The starting design is a 75-residue helical minibinder against an acyltransferase from Nocardioides anomalus.

Target sequence: MHAAWRFAERAGEVVPGSPLADRFGSFGPGSCIGFPPATLLNVHAVHLGRDVLVGRQATLAAGYGEGDHRLGDRALVLGDGCVLGAGTTITAHERIELGAHVYAGQGVFITDASHGYQDPDTPIGRQFGRHEPVVVGAGTWLGHGAVVLPGARIGRNVVVAAGAVVRGTVPDHAVVAGNPARVVRRLEPGLGWVSQGGDVRPLAPFADPV

Starting binder sequence: MTNEEFIKRFDEEAAEMREIFEEAKNGSQGDKDFAQRQFKLFALFVRAVLFEVPKEDEETAEKYKRKFEEIKALQ

The binder's second helix makes most of the contact, laying Phe34, Arg37, Leu41, Leu44, Arg47 and Phe51 along a surface that runs from the target's Arg6 and Arg10, past Leu53 and Val83, to Trp141. The first helix faces the target's Arg6 and Gln106, and the third touches its Val210.

All structures and binding changes here are computational predictions, not experimental observations. Each mutant is built on the best design so far, called the parent.

## Mutant 1: Phe68Tyr

Phe68, in the binder's third helix, rests against the target's Val210. With Phe68Tyr, the binder likely ranks alongside the parent, which stays in place. Tyrosine makes the same contact, so the ring presumably does the work and the hydroxyl adds little.

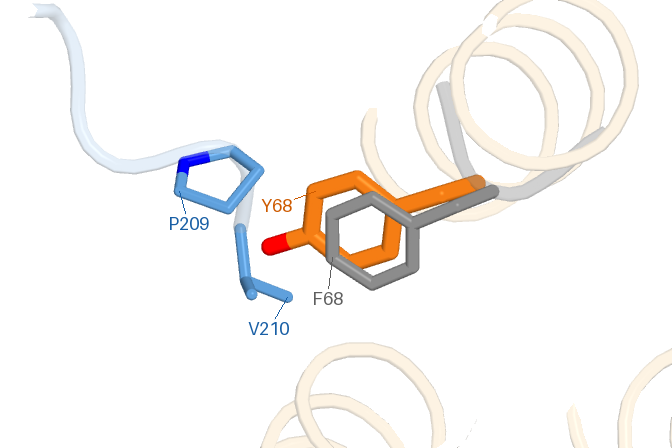
Phe68Tyr beside the target's Pro209 and Val210, with the old side chain gray, the new one orange and target residues blue. The close-ups each come from a single predicted structure, whose polar contacts are dashed; the description keeps to bonds found in a majority of the models.

## Mutant 2: Phe6Trp

Phe6, in the binder's first helix, has no consistent target contact. The Phe6Trp mutant is predicted to outperform the parent in binding, and becomes the new parent. Trp6 packs against the target's His144, probably because the larger ring spans a gap that phenylalanine cannot. The binder's Phe45 also gains contact with the target's Gln106, while its Gly30 loses a backbone hydrogen bond to the target's Arg10.

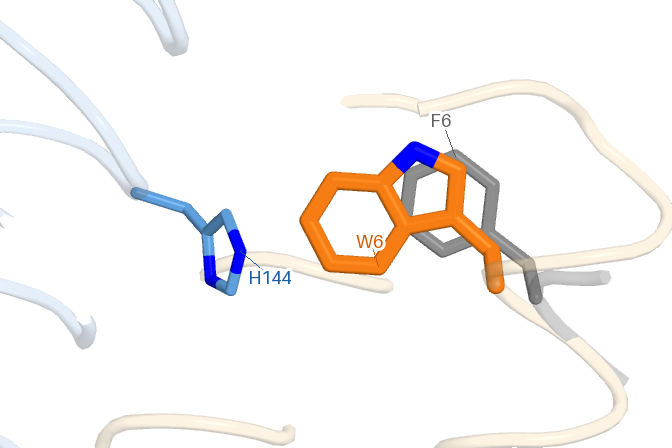
Phe6Trp with the target's His144.

## Mutant 3: Asp31Arg

The binder's Asp31, early in the second helix, lies against the target's Arg10 and forms a salt bridge with it. With Asp31Arg, binding is expected to decrease, so the parent stays. Arg31 still touches Arg10, but attraction has become likely repulsion, which new packing against the target's Trp141 apparently cannot offset.

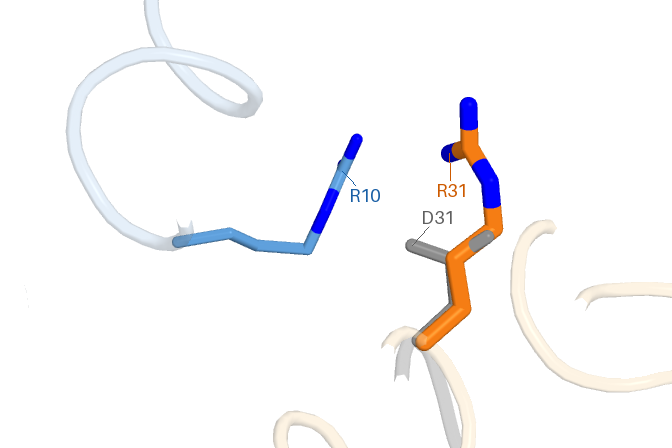
Asp31Arg with the target's Arg10.

## Mutant 4: Arg37Tyr

Arg37, in the binder's second helix, forms a salt bridge with the target's Glu13 and packs against its Cys32 and Leu53. When you put in Arg37Tyr, predicted affinity falls sharply, and the substitution is dropped. The mutant cannot be placed on the target with confidence, so its contacts are unknown. Plausibly, a rigid, neutral ring cannot replace a flexible chain that both packs and carries a positive charge.

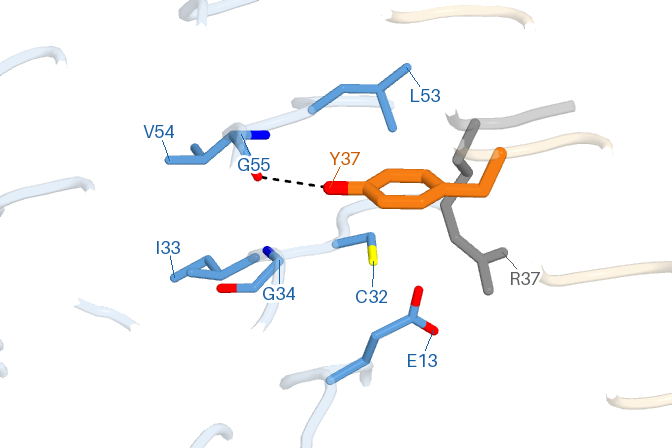
Arg37Tyr among target residues including Glu13, Cys32 and Leu53.

## Mutant 5: Glu52Arg

Glu52, late in the binder's second helix, sits against the target's Ala162. Modelling suggests that Glu52Arg loses a great deal of affinity, and the parent is kept. Arg52 finds no lasting partner, and the neighbouring Phe51 loses the target's Ala161. Either arginine's length or its charge could be unsettling this end of the helix.

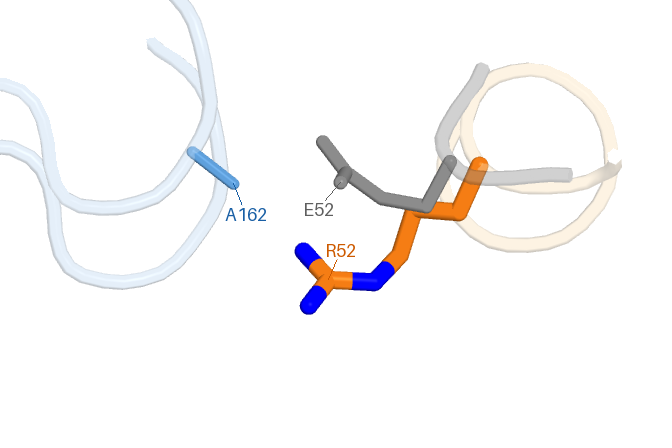
Glu52Arg with the target's Ala162.

## Mutant 6: Phe68Asp

This mutant again replaces the binder's ring next to the target's Val210. Owing to Phe68Asp, the modelled complex weakens greatly, so Phe68 stays. Asp68 has no stable target contact, and the binder's Val46 also loses Val210, while its Arg47 loses a salt bridge to the target's Asp208. Since tyrosine is tolerated, the position seems to need a bulky, largely nonpolar group to support this patch.

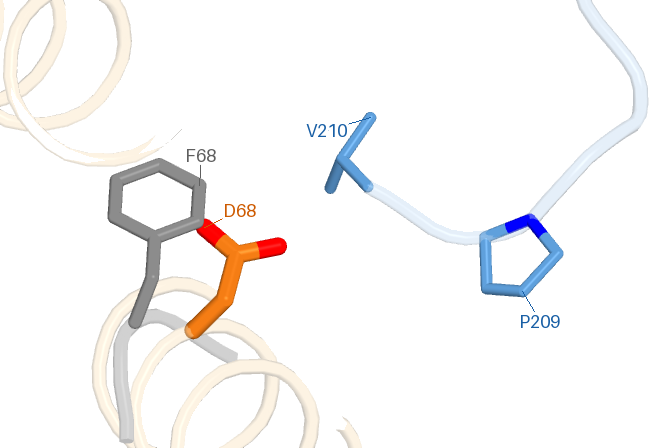
Phe68Asp with the target's Pro209 and Val210.

## Mutant 7: Met1Gln

The binder's N-terminal Met1 packs against the target's His144. With Met1Gln, the binder likely ranks below the parent, which is retained. Gln1 only grazes His144, and the binder's Phe45 loses the target's Gln106. The two side chains are similar in length, so methionine's nonpolar character is probably what suits the histidine ring.

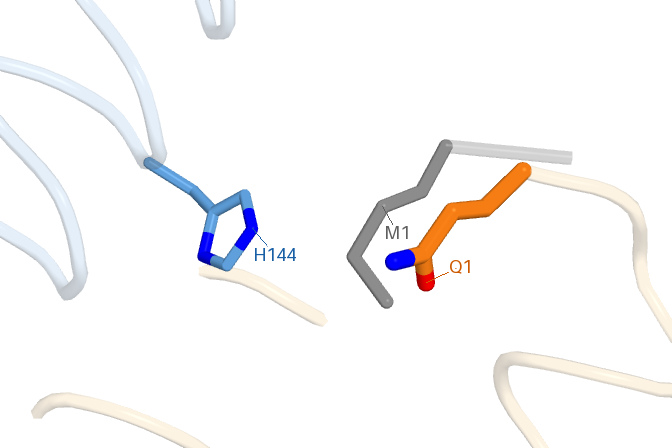
Met1Gln with the target's His144.

## Mutant 8: Lys55Trp

Lys55, at the end of the binder's second helix, lies near the target's Arg201, another positive charge. The Lys55Trp mutant is predicted to underperform the parent and is set aside. The charge conflict goes, but tryptophan gains no consistent contact, and the binder's Met1 and Phe51 lose the target's His144 and Ala161, respectively. The local contacts do not explain these wider losses.

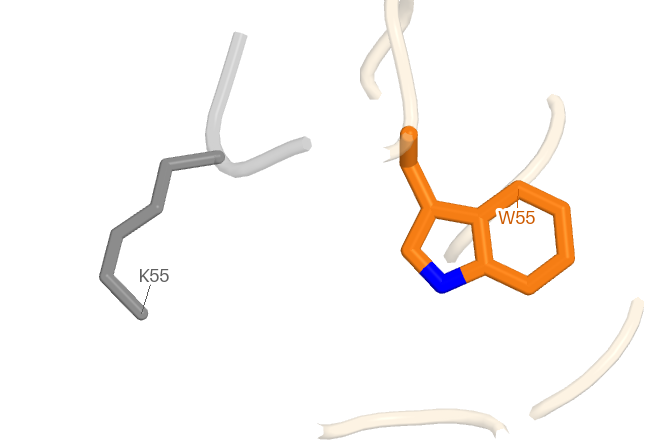
Lys55Trp, with the old binder laid onto the new pose and no target residue close enough to draw.

## Mutant 9: Phe45Gly

Phe45, midway along the binder's second helix, packs against the target's Gln106. With Phe45Gly, binding is expected to decrease steeply, leaving the parent unchanged. Gly45 merely brushes the target's His144, and the binder's Met1, Phe51 and Glu52 all lose packing. Removing the ring probably leaves a cavity, and glycine may also loosen the helix.

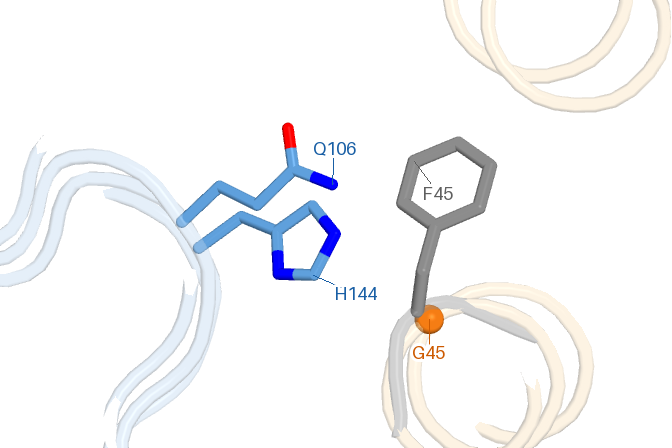
Phe45Gly with the target's Gln106 and His144.

## Mutant 10: Arg9Gln

Arg9, in the binder's first helix, hydrogen-bonds to the target's Gln106. When you put in Arg9Gln, predicted affinity rises, and the parent becomes Phe6Trp/Arg9Gln. Gln9 keeps that bond, perhaps with less cost from immobilizing a long, charged chain. Elsewhere, the binder's Lys55 is no longer close to the target's Arg201, though its Phe51 loses the target's Ala161. The contacts alone do not settle why the design improves.

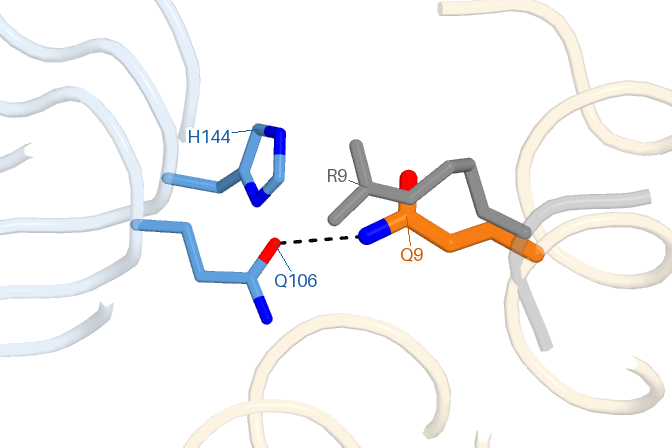
Arg9Gln with the target's Gln106 and His144.

## Mutant 11: Glu19Leu

Glu19, in the binder's first helix, forms a salt bridge with the target's Arg6. Modelling suggests that Glu19Leu retains about the same affinity, and the parent stays. Leu19 packs against Arg6 instead. That may compensate for the lost charge pair, particularly as the binder's Glu16 and Glu23 also face this arginine.

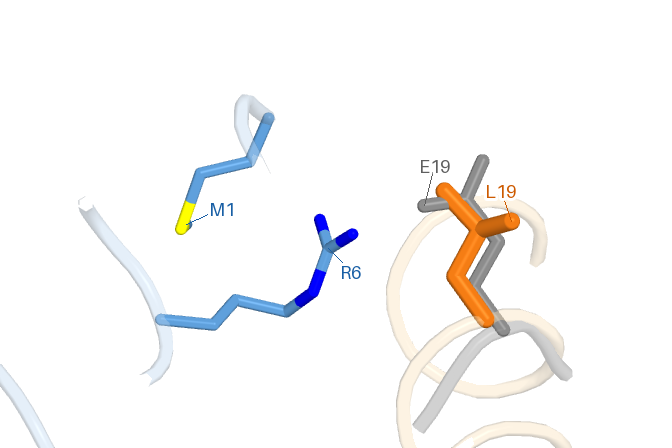
Glu19Leu with the target's Met1 and Arg6.

## Mutant 12: Leu41Ser

Leu41, in the binder's second helix, fits against the target's Leu53 and Gly55. Owing to Leu41Ser, the modelled complex weakens severely, and the substitution is discarded. Ser41 hardly reaches Leu53, and the binder's Ala43, Phe45 and Arg47 lose packing too. The target's glycine offers no side chain, so the binder probably has to supply the nonpolar bulk here.

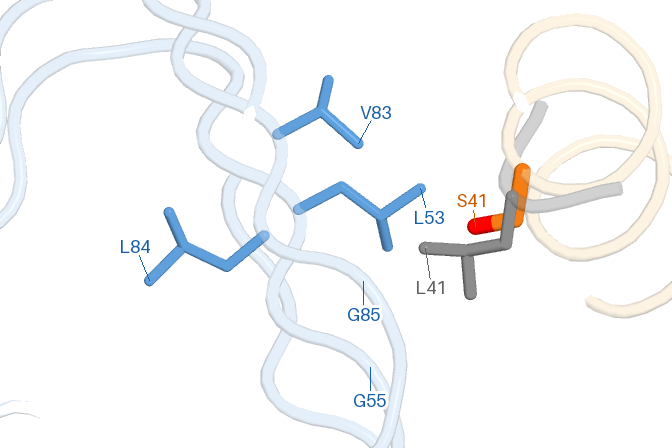
Leu41Ser with the target's Leu53, Gly55, Val83, Leu84 and Gly85.

## Mutant 13: Glu13Asn

The binder's Glu13, a helical turn from Gln9, also hydrogen-bonds to the target's Gln106. With Glu13Asn, the binder likely ranks far below the parent, so glutamate stays. Asn13 scarcely contacts Gln106, Gln9 loses its own bond to it, and Trp6 loses the target's Ala162. Asparagine is probably too short, although the lost charge may matter too.

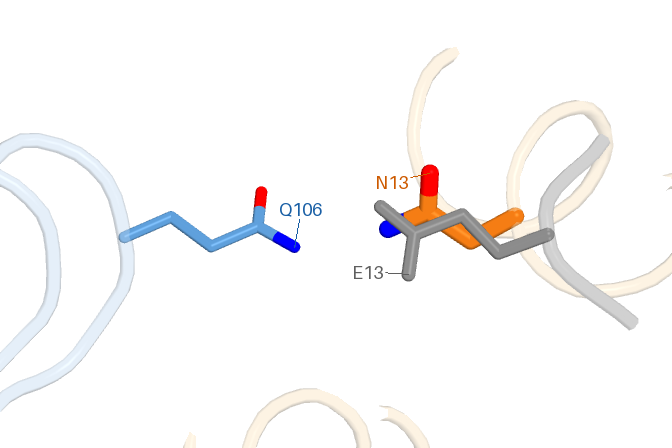
Glu13Asn with the target's Gln106.

## Mutant 14: Glu23His

Glu23, late in the binder's first helix, packs against the target's Arg6 and forms a salt bridge with it. Predicted binding of Glu23His parallels that of the parent, which remains in place. His23 lies against the target's Phe7, as the binder's Ile20 and Ala24 now do, while Glu19 also loses its salt bridge to Arg6. New packing seems to balance the lost charge pairs.

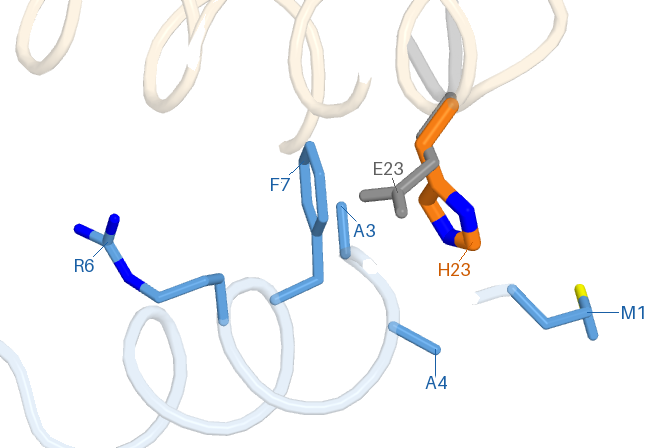
Glu23His with target residues including Arg6 and Phe7.

## Mutant 15: Ala48Asp

Ala48, in the binder's second helix, makes only glancing contact with the target's Trp141 and His144. With Ala48Asp, binding is expected to increase, and the parent becomes Phe6Trp/Arg9Gln/Ala48Asp. Asp48 packs against the target's Trp141, Gly143 and His144 and hydrogen-bonds to the His144 backbone. It appears to fill spare room while finding a polar partner for its carboxylate.

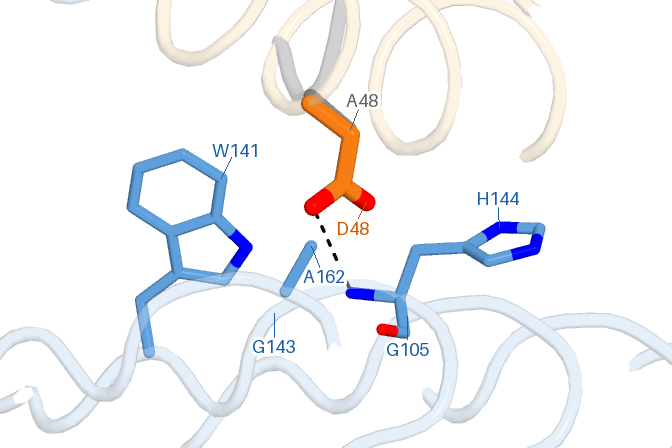
Ala48Asp with target residues including Trp141, Gly143 and His144.

## Mutant 16: Gln9Asn

The binder's Gln9 hydrogen-bonds to the target's Gln106. When you put in Gln9Asn, predicted affinity falls a long way, and the parent stands. Asn9 holds no target contact, and a new hydrogen bond from the binder's Asp48 to the target's Trp141 does not make up for it. Arginine and glutamine both reach Gln106, so the same amide on a shorter chain probably falls short.

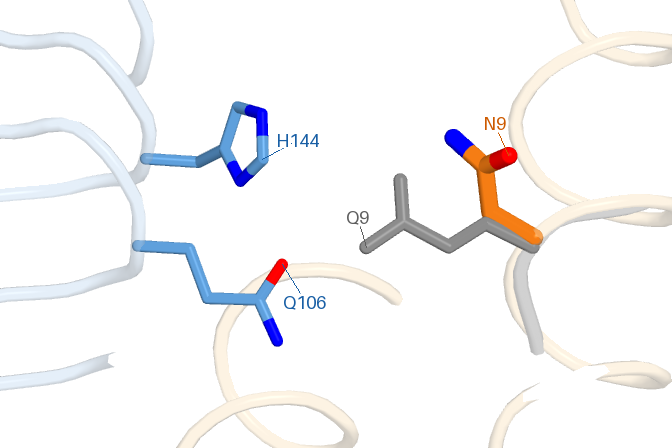
Gln9Asn with the target's Gln106 and His144.

## The final design

The best design is Phe6Trp/Arg9Gln/Ala48Asp, which is predicted to bind far better than the start, with a confidently modelled interface.

Final binder sequence: MTNEEWIKQFDEEAAEMREIFEEAKNGSQGDKDFAQRQFKLFALFVRDVLFEVPKEDEETAEKYKRKFEEIKALQ

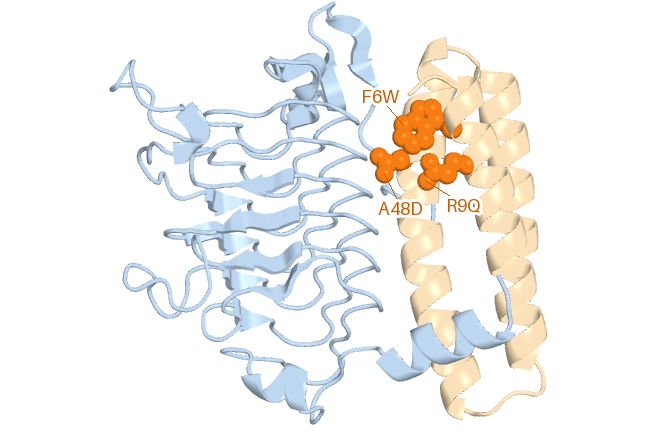
The final complex, with the target pale blue, the binder pale orange and the side chains that differ from the start as orange spheres.

## What this target wants

The predictions favor close packing around the target's His144, with methionine at binder position 1, tryptophan at 6 and an aspartate at 48 that bonds to the backbone. The target's Gln106 calls for hydrogen-bonding side chains with enough reach, glutamine at 9 and glutamate at 13, alongside Phe45. Leu41 supplies nonpolar bulk against the target's Leu53 and Gly55, and phenylalanine or tyrosine at 68 supports the Val210 patch.

The predictions also favor keeping the binder's Asp31 opposite the target's Arg10, its Arg37 opposite the target's Glu13, and its Glu52 against the target's Ala162. Positions 19 and 23 are more forgiving, each able to trade a salt bridge for packing.

They argue against asparagine at 9 or 13, small or polar replacements for the nonpolar residues at 1, 41, 45 and 68, arginine at 31 or 52, tyrosine at 37 and tryptophan at 55.